Biochemist: How does a small protein hold on to a site made of an exposed strand, the flank of a helix and a loop, where greasy side chains need covering and backbone groups need partners? The target is pufferfish (Takifugu) cystatin B, also called stefin B.

Target sequence: METATVCVCGGWSDTMKATEEIQAKCDQLKHVIEAAEKKAFKVFKAVAYRDQIVCGTNYIVKIFVGQDLFFHVMFVETPSADGWLLLTSVIQKKDEDPLVPV

Starting 88-residue minibinder: GLSLFPPSYRPEEYEPLTKEEYIEVMGNKEVREAIQKASAELFADPGNSAIIPPRLNGQEYVILLEAERDEDQINLSLFALKKKKNSQ

Modelled complex:
Amino acid sequence: METATVCVCGGWSDTMKATEEIQAKCDQLKHVIEAAEKKAFKVFKAVAYRDQIVCGTNYIVKIFVGQDLFFHVMFVETPSADGWLLLTSVIQKKDEDPLVPV
Amino acid sequence: GLSLFPPSYRPEEYEPLTKEEYIEVMGNKEVREAIQKASAELFADPGNSAIIPPRLNGQEYVILLEAERDEDQINLSLFALKKKKNSQ
Repeated sequence: METATVCVCGGWSDTMKATEEIQAKCDQLKHVIEAAEKKAFKVFKAVAYRDQIVCGTNYIVKIFVGQDLFFHVMFVETPSADGWLLLTSVIQKKDEDPLVPV
Repeated sequence: GLSLFPPSYRPEEYEPLTKEEYIEVMGNKEVREAIQKASAELFADPGNSAIIPPRLNGQEYVILLEAERDEDQINLSLFALKKKKNSQ
């Protein structure tokens, strides 16, 4: 393994309802997700998430973008003070798809 | 999209950062900003590799970013490396 070591102290949480805090994190990444999908989203609502506490926190978030279209996005939040986030995955999904980290 | 390749990158000249070194590198705001910029470009234009050659505390570091698109999925990988002591 040639990258940052994942220090897994626990597994992934169960799926939880997205909070205002989770929405705010997704909003920081909105422009990157829109660039990846080549779309401007009028609806961008985090609906569910799971997290994994490591040497920071890994997240997977279910985002509704209108008209029965969903994305599962993954990102890492480092323990650094400024709330730095790095998007690691964007996947187009359906509402019935389970929230599964890649 | 924009690719940031150092012209002198040779894989055999590099080894992975230790955990402590990775935490130190990622603690630098300029490094994080460079990673975010390269990441955004790779998500917009997948299939390119980006290399960010940061120099921190006098140490030569290489951060390799790779985005792969597979149909309806885009994934980003990051590799943090340092130059070996005796590399040529």

Structural biologist: At the start, the binder's fourth strand pairs with the target's strand from T88 to Q92, and its second helix lies across the target's V32, A36 and W84. All structures and outcomes here come from prediction, with no binding measured.

Biochemist: The first variant combines K19E and E33D, in the binder's first and second helices. K19 only grazes target C7, and E33 target W84. Does the pair improve or worsen predicted binding?

Structural biologist: It improves it, and becomes the running best. E19 finds no lasting partner and D33 still only grazes W84, while binder R69 gains a hydrogen bond to the target's A36 backbone. The mutated residues' own contacts don't explain the gain.

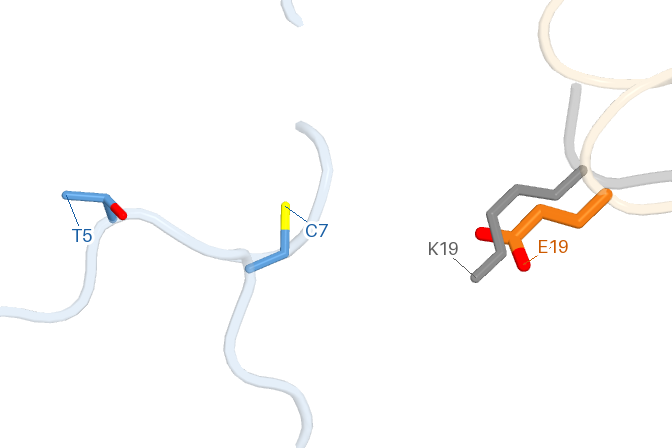
K19E near target T5 and C7, with the old side chain gray, the new one orange and target residues blue. Here and below, any dashes link polar atoms that lie close in one sampled model; a bond that most other predictions lack is treated as absent in the text.

Biochemist: Next come F43N, R69K and Q73N. F43, in the second helix, nestles among target V32, A36, L87, T88 and V90; R69 makes that bond from the third strand; Q73, in the fourth, touches target I91. Could these cost some predicted grip?

Structural biologist: Yes, a great deal, and the model cannot place the binder reliably. A small polar asparagine in a mostly greasy hollow is a plausible cause, though the mutations aren't separated.

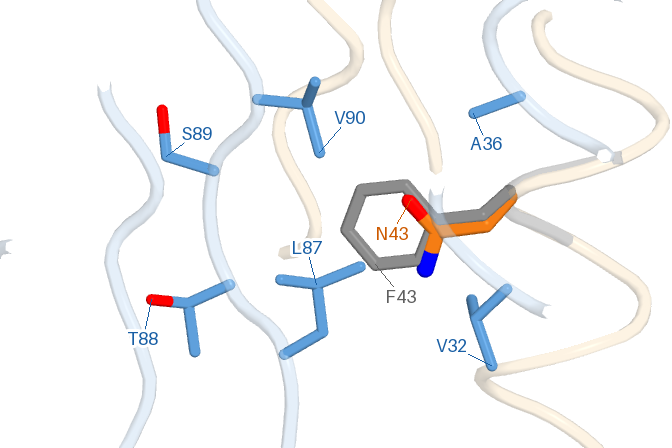
F43N, laid onto the earlier design's pose, with target V32, A36 and L87 to V90.

Biochemist: Is F43L alone, in that same hollow, a neutral change?

Structural biologist: No, it's predicted to be detrimental. Leucine keeps only the contact with target L87. Being hydrophobic seems insufficient: the broad ring probably spans the gap between the target's helix and strand as leucine cannot.

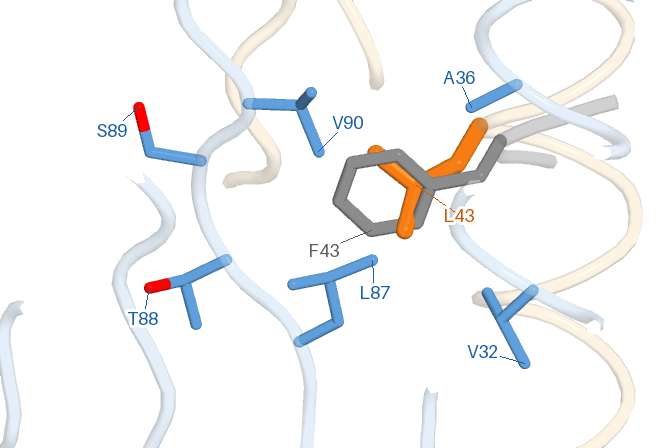
F43L with target V32, A36 and L87 to V90.

Biochemist: Binder L76, in the fourth strand, rests against target L86 and T88 and pairs with the T88 backbone. Does L76Y help or hurt?

Structural biologist: It hurts the prediction badly, leaving no dependable docking arrangement. I infer that tyrosine's ring and hydroxyl don't fit where the strands must stay close enough to hydrogen-bond.

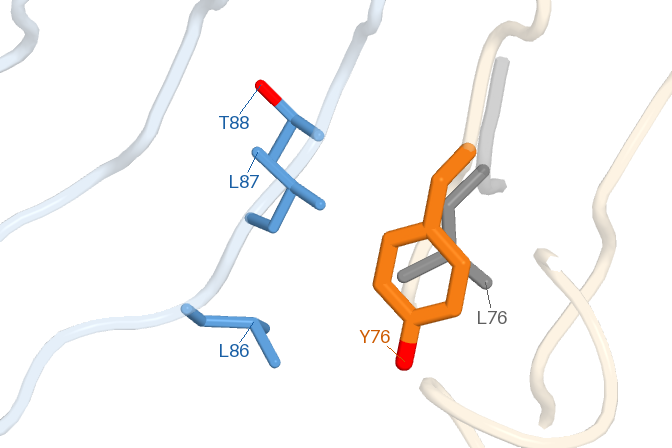
L76Y with target L86, L87 and T88.

Biochemist: Could F43I, D72E and Q73I loosen the hold? F43 fills the hollow, Q73 meets target I91, and the binder's loop residue D72 lies against target Q92, bonding backbone to backbone.

Structural biologist: Yes, the expected hold is far weaker, with no trustworthy placement. Losing the ring fits the earlier results, but the other mutations may contribute.

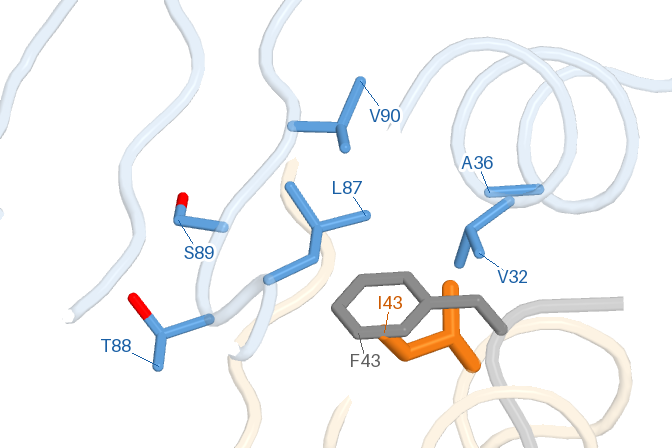
F43I with target V32, A36 and L87 to V90.

Biochemist: R32, in the binder's second helix, forms a salt bridge with target D82, lies along W84 and makes a backbone hydrogen bond with it. Is R32Y neutral?

Structural biologist: No, computed binding is worse. Tyrosine still meets W84 and bonds to the target's L85 backbone, but the salt bridge goes. Elsewhere, binder I23 reaches target P79 and binder A44 target A35, while binder Q36 loses its W84 contact and R69 its bond. Arginine's long, flexible, charged chain may suit this acidic loop better.

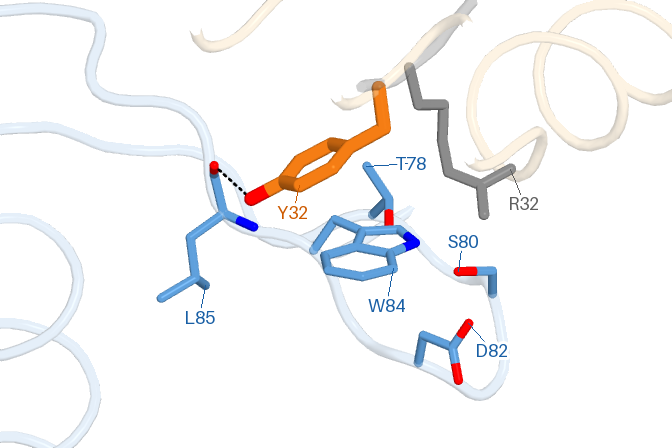
R32Y with target T78, S80, D82, W84 and L85.

Biochemist: One turn along, binder Q36 touches target W84 and bonds to the L85 backbone. Is Q36D better or worse?

Structural biologist: Better in the model, so it joins the running best. Aspartate stays against W84 and now hydrogen-bonds to it; a short carboxylate is a plausible partner for the indole NH. The helix seems to resettle: binder I23 gains target P79 and L78 gains target L86, while binder I35 leaves L86 and R32 loses its backbone bond with W84.

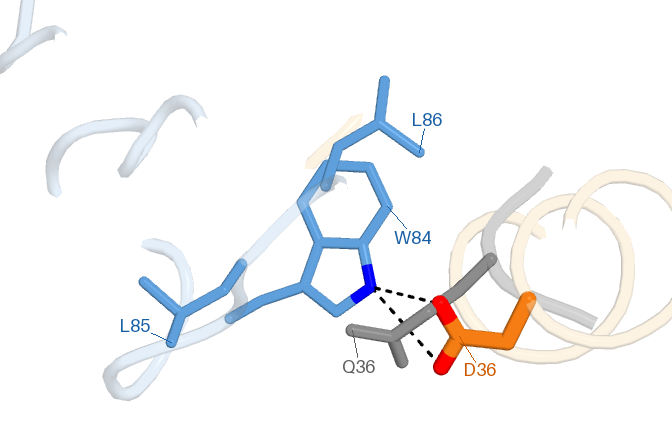
Q36D with target W84, L85 and L86.

Biochemist: D72K reverses the charge of the binder residue that touches target Q92 and pairs with its backbone. Could that cost any grip?

Structural biologist: No, the predicted grip stays about as before, and the running best stands. Lysine loses the packing but keeps the backbone bond, which presumably matters more than the charge.

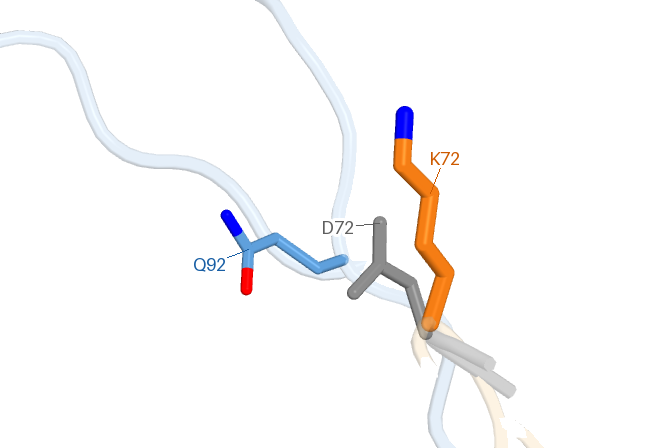
D72K with target Q92.

Biochemist: Now F43L comes with N75A. F43 sits in its hollow, and N75, in the binder's fourth strand, hydrogen-bonds to target S89. Is the pair neutral?

Structural biologist: No, it's predicted to be severely detrimental. Leucine reaches only target A36, alanine cannot make the side-chain bond, and binder A44 loses its backbone bond with target K38. The drop exceeds that for F43L alone, suggesting N75 contributes, although the running best has changed in between.

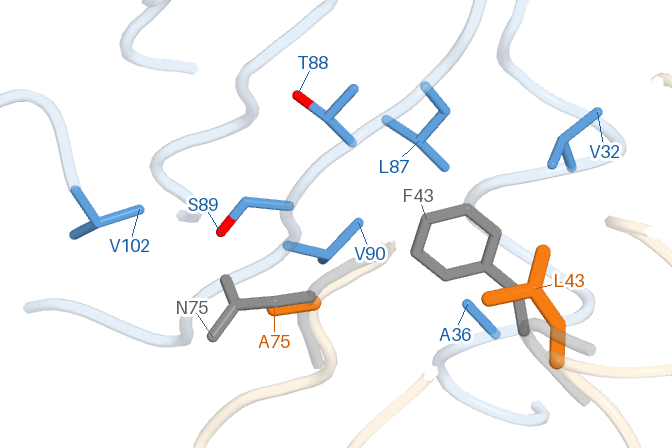
F43L and N75A with target V32, A36, L87 to V90 and V102.

Biochemist: In the running best, binder E19 now touches target C7 and C55, and Q73 still meets target I91. Do E19A and Q73W improve or worsen things?

Structural biologist: Neither; the prediction looks neutral, so they aren't kept. Alanine just brushes C55, and tryptophan takes over the I91 contact, with small shifts nearby. Both positions seem tolerant, unless opposing effects cancel.

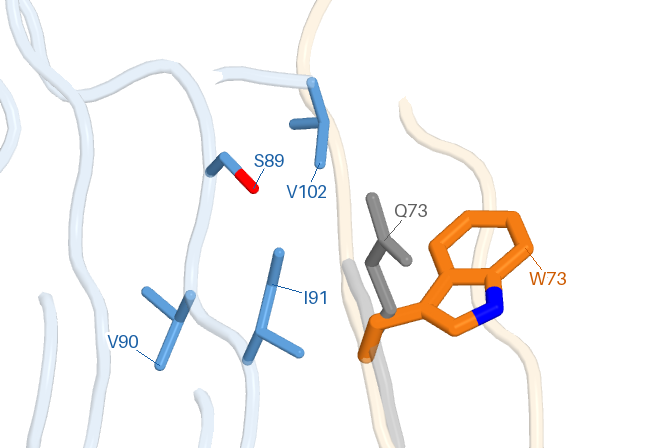
Q73W with target S89, V90, I91 and V102.

Biochemist: Could D36Q, I74V and L78M weaken the hold? Binder D36 bonds to target W84. In the fourth strand, I74 touches target A36 and pairs with V90, and L78 leans on target L86.

Structural biologist: Yes, the modelled hold weakens. Valine keeps the pairing but loses A36, and methionine keeps L86. Glutamine trades the W84 hydrogen bond for its old one to L85. That reversal is my main suspect, since it undoes a gain seen in isolation.

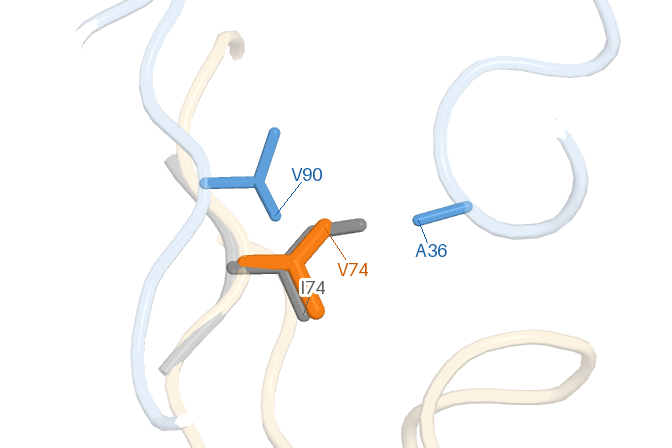
I74V with target A36 and V90.

Biochemist: I35, in the binder's second helix, sits against target W84. Is I35F a neutral swap?

Structural biologist: No, predicted binding is far poorer, and no convincing complex emerges. The larger ring may crowd the tryptophan or disturb the binder's own packing.

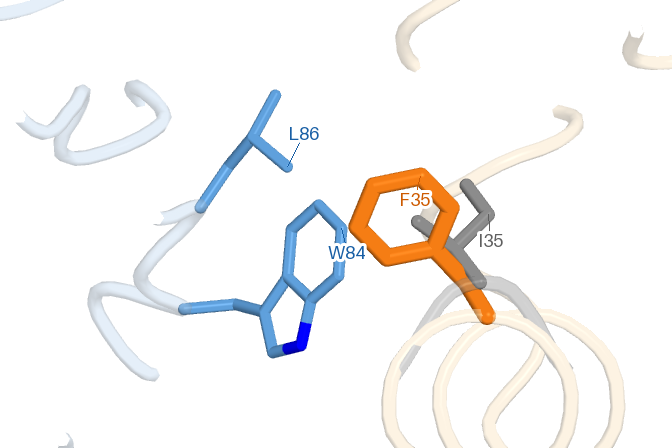
I35F with target W84 and L86.

Biochemist: Binder R32 now lies against target A81 and W84. Does R32V raise or lower expected affinity?

Structural biologist: It lowers it. Valine retains W84 but not A81, and other contacts fade, including binder M26 with target T78 and the packing of D36 against W84. As with tyrosine, touching the tryptophan doesn't seem enough to replace arginine's flexible reach and charge.

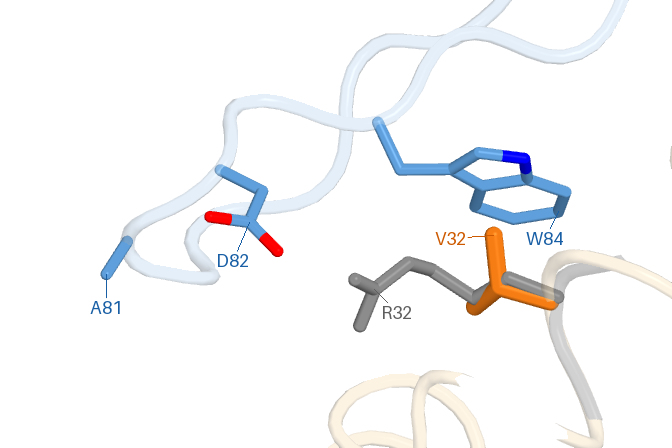
R32V with target A81, D82 and W84.

Biochemist: Take A40L, A67V and I74V. A40, in the binder's second helix, skims target V32; A67, in the third strand, has no regular target partner; I74 touches target A36 and pairs with V90. Could the grip suffer?

Structural biologist: No, it's predicted to tighten, and all three enter the running best. L40 covers target H31 and V32. V67 stays off the target, V74 keeps only its pairing, and binder F43 loses target V90. Leucine filling spare room beside the target's helix is the likeliest explanation, but no variant isolates it.

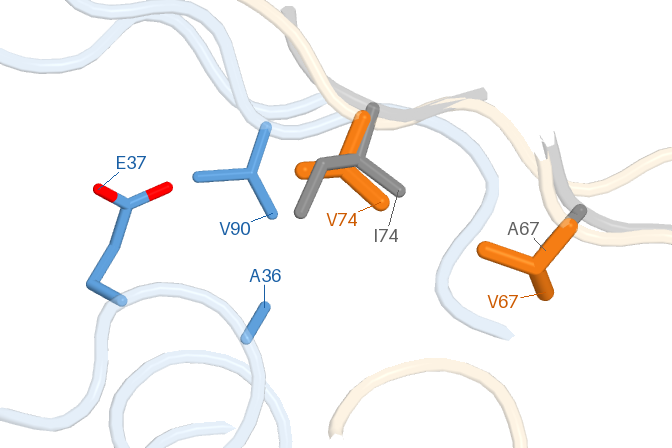
I74V and A67V with target A36, E37 and V90.

Biochemist: Is the combination of D36Q, R55V and D72K neutral? Binder D36 bonds to target W84, R55 sits in a loop without lasting target contact, and D72 pairs with target Q92.

Structural biologist: No, it's detrimental in the model. Glutamine again bonds to target L85 instead of W84, V55 stays uninvolved, and K72 merely brushes the target's strand. Since D72K alone looked neutral, suspicion again falls on losing D36.

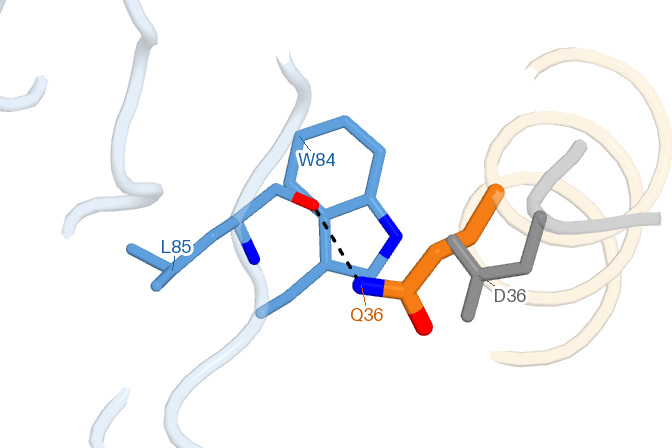
D36Q with target W84 and L85.

Biochemist: What about D72K with L78M, where the binder pairs with target Q92 and touches L86? Better or worse?

Structural biologist: Neither, by the prediction, and the running best is unchanged. Both contacts survive. Methionine, similar in size and greasiness, appears to stand in adequately for leucine.

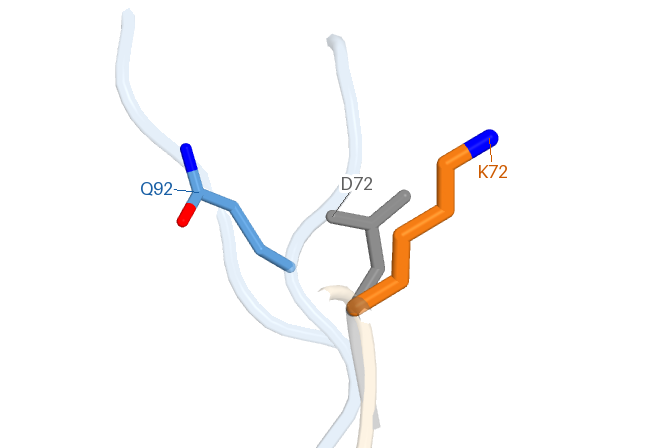
D72K beside target Q92.

Biochemist: Could E24K, together with D72K and L78M, cost some grip? E24, in the binder's first helix, has no settled target contact; D72 and L78 meet target Q92 and L86 as before.

Structural biologist: No, the expected grip is much the same, so none is kept. K24 stays clear of the target and M78 holds L86. K72 loses the backbone bond this time, suggesting that this end of the pairing is forgiving.

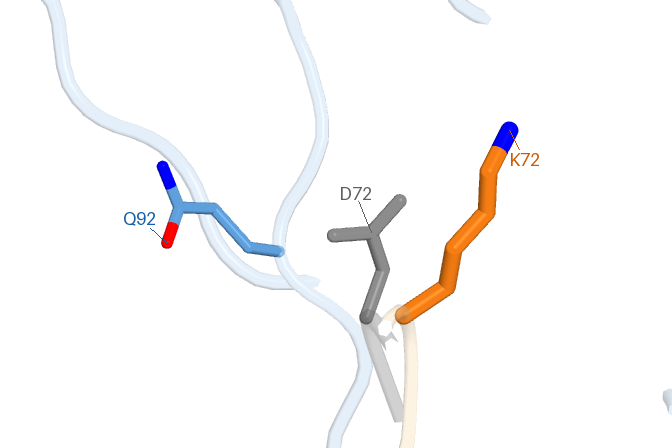
D72K shown with target Q92.

Biochemist: Which design is best overall?

Structural biologist: The one carrying K19E, E33D, Q36D, A40L, A67V and I74V. It has a confidently modelled interface and is predicted to bind far better than the start.

Final sequence: GLSLFPPSYRPEEYEPLTEEEYIEVMGNKEVRDAIDKASLELFADPGNSAIIPPRLNGQEYVILLEVERDEDQVNLSLFALKKKKNSQ

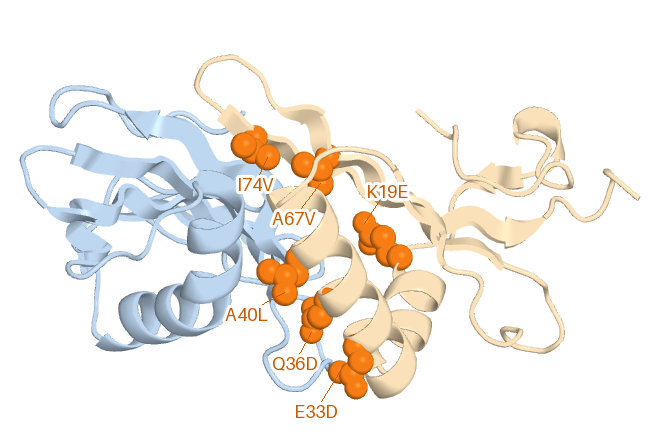
The final complex, target pale blue and binder pale orange, with side chains that differ from the start as orange spheres.

Biochemist: So what does this target want from a binder?

Structural biologist: The predictions favor a strand paired with the target's T88 to Q92, with leucine at binder position 76 and probably asparagine at 75 to bond with target S89. They favor phenylalanine at binder 43, bridging the target's helix and strand, and probably leucine at 40 against target H31 and V32. Around target W84, they favor arginine at binder 32, isoleucine at 35 and a short hydrogen-bond acceptor, aspartate, at 36. Binder positions 72, 73 and 78 look more permissive. Avoid shrinking F43, replacing R32 with valine or tyrosine, returning to glutamine at 36, or forcing aromatic rings into 35 and 76.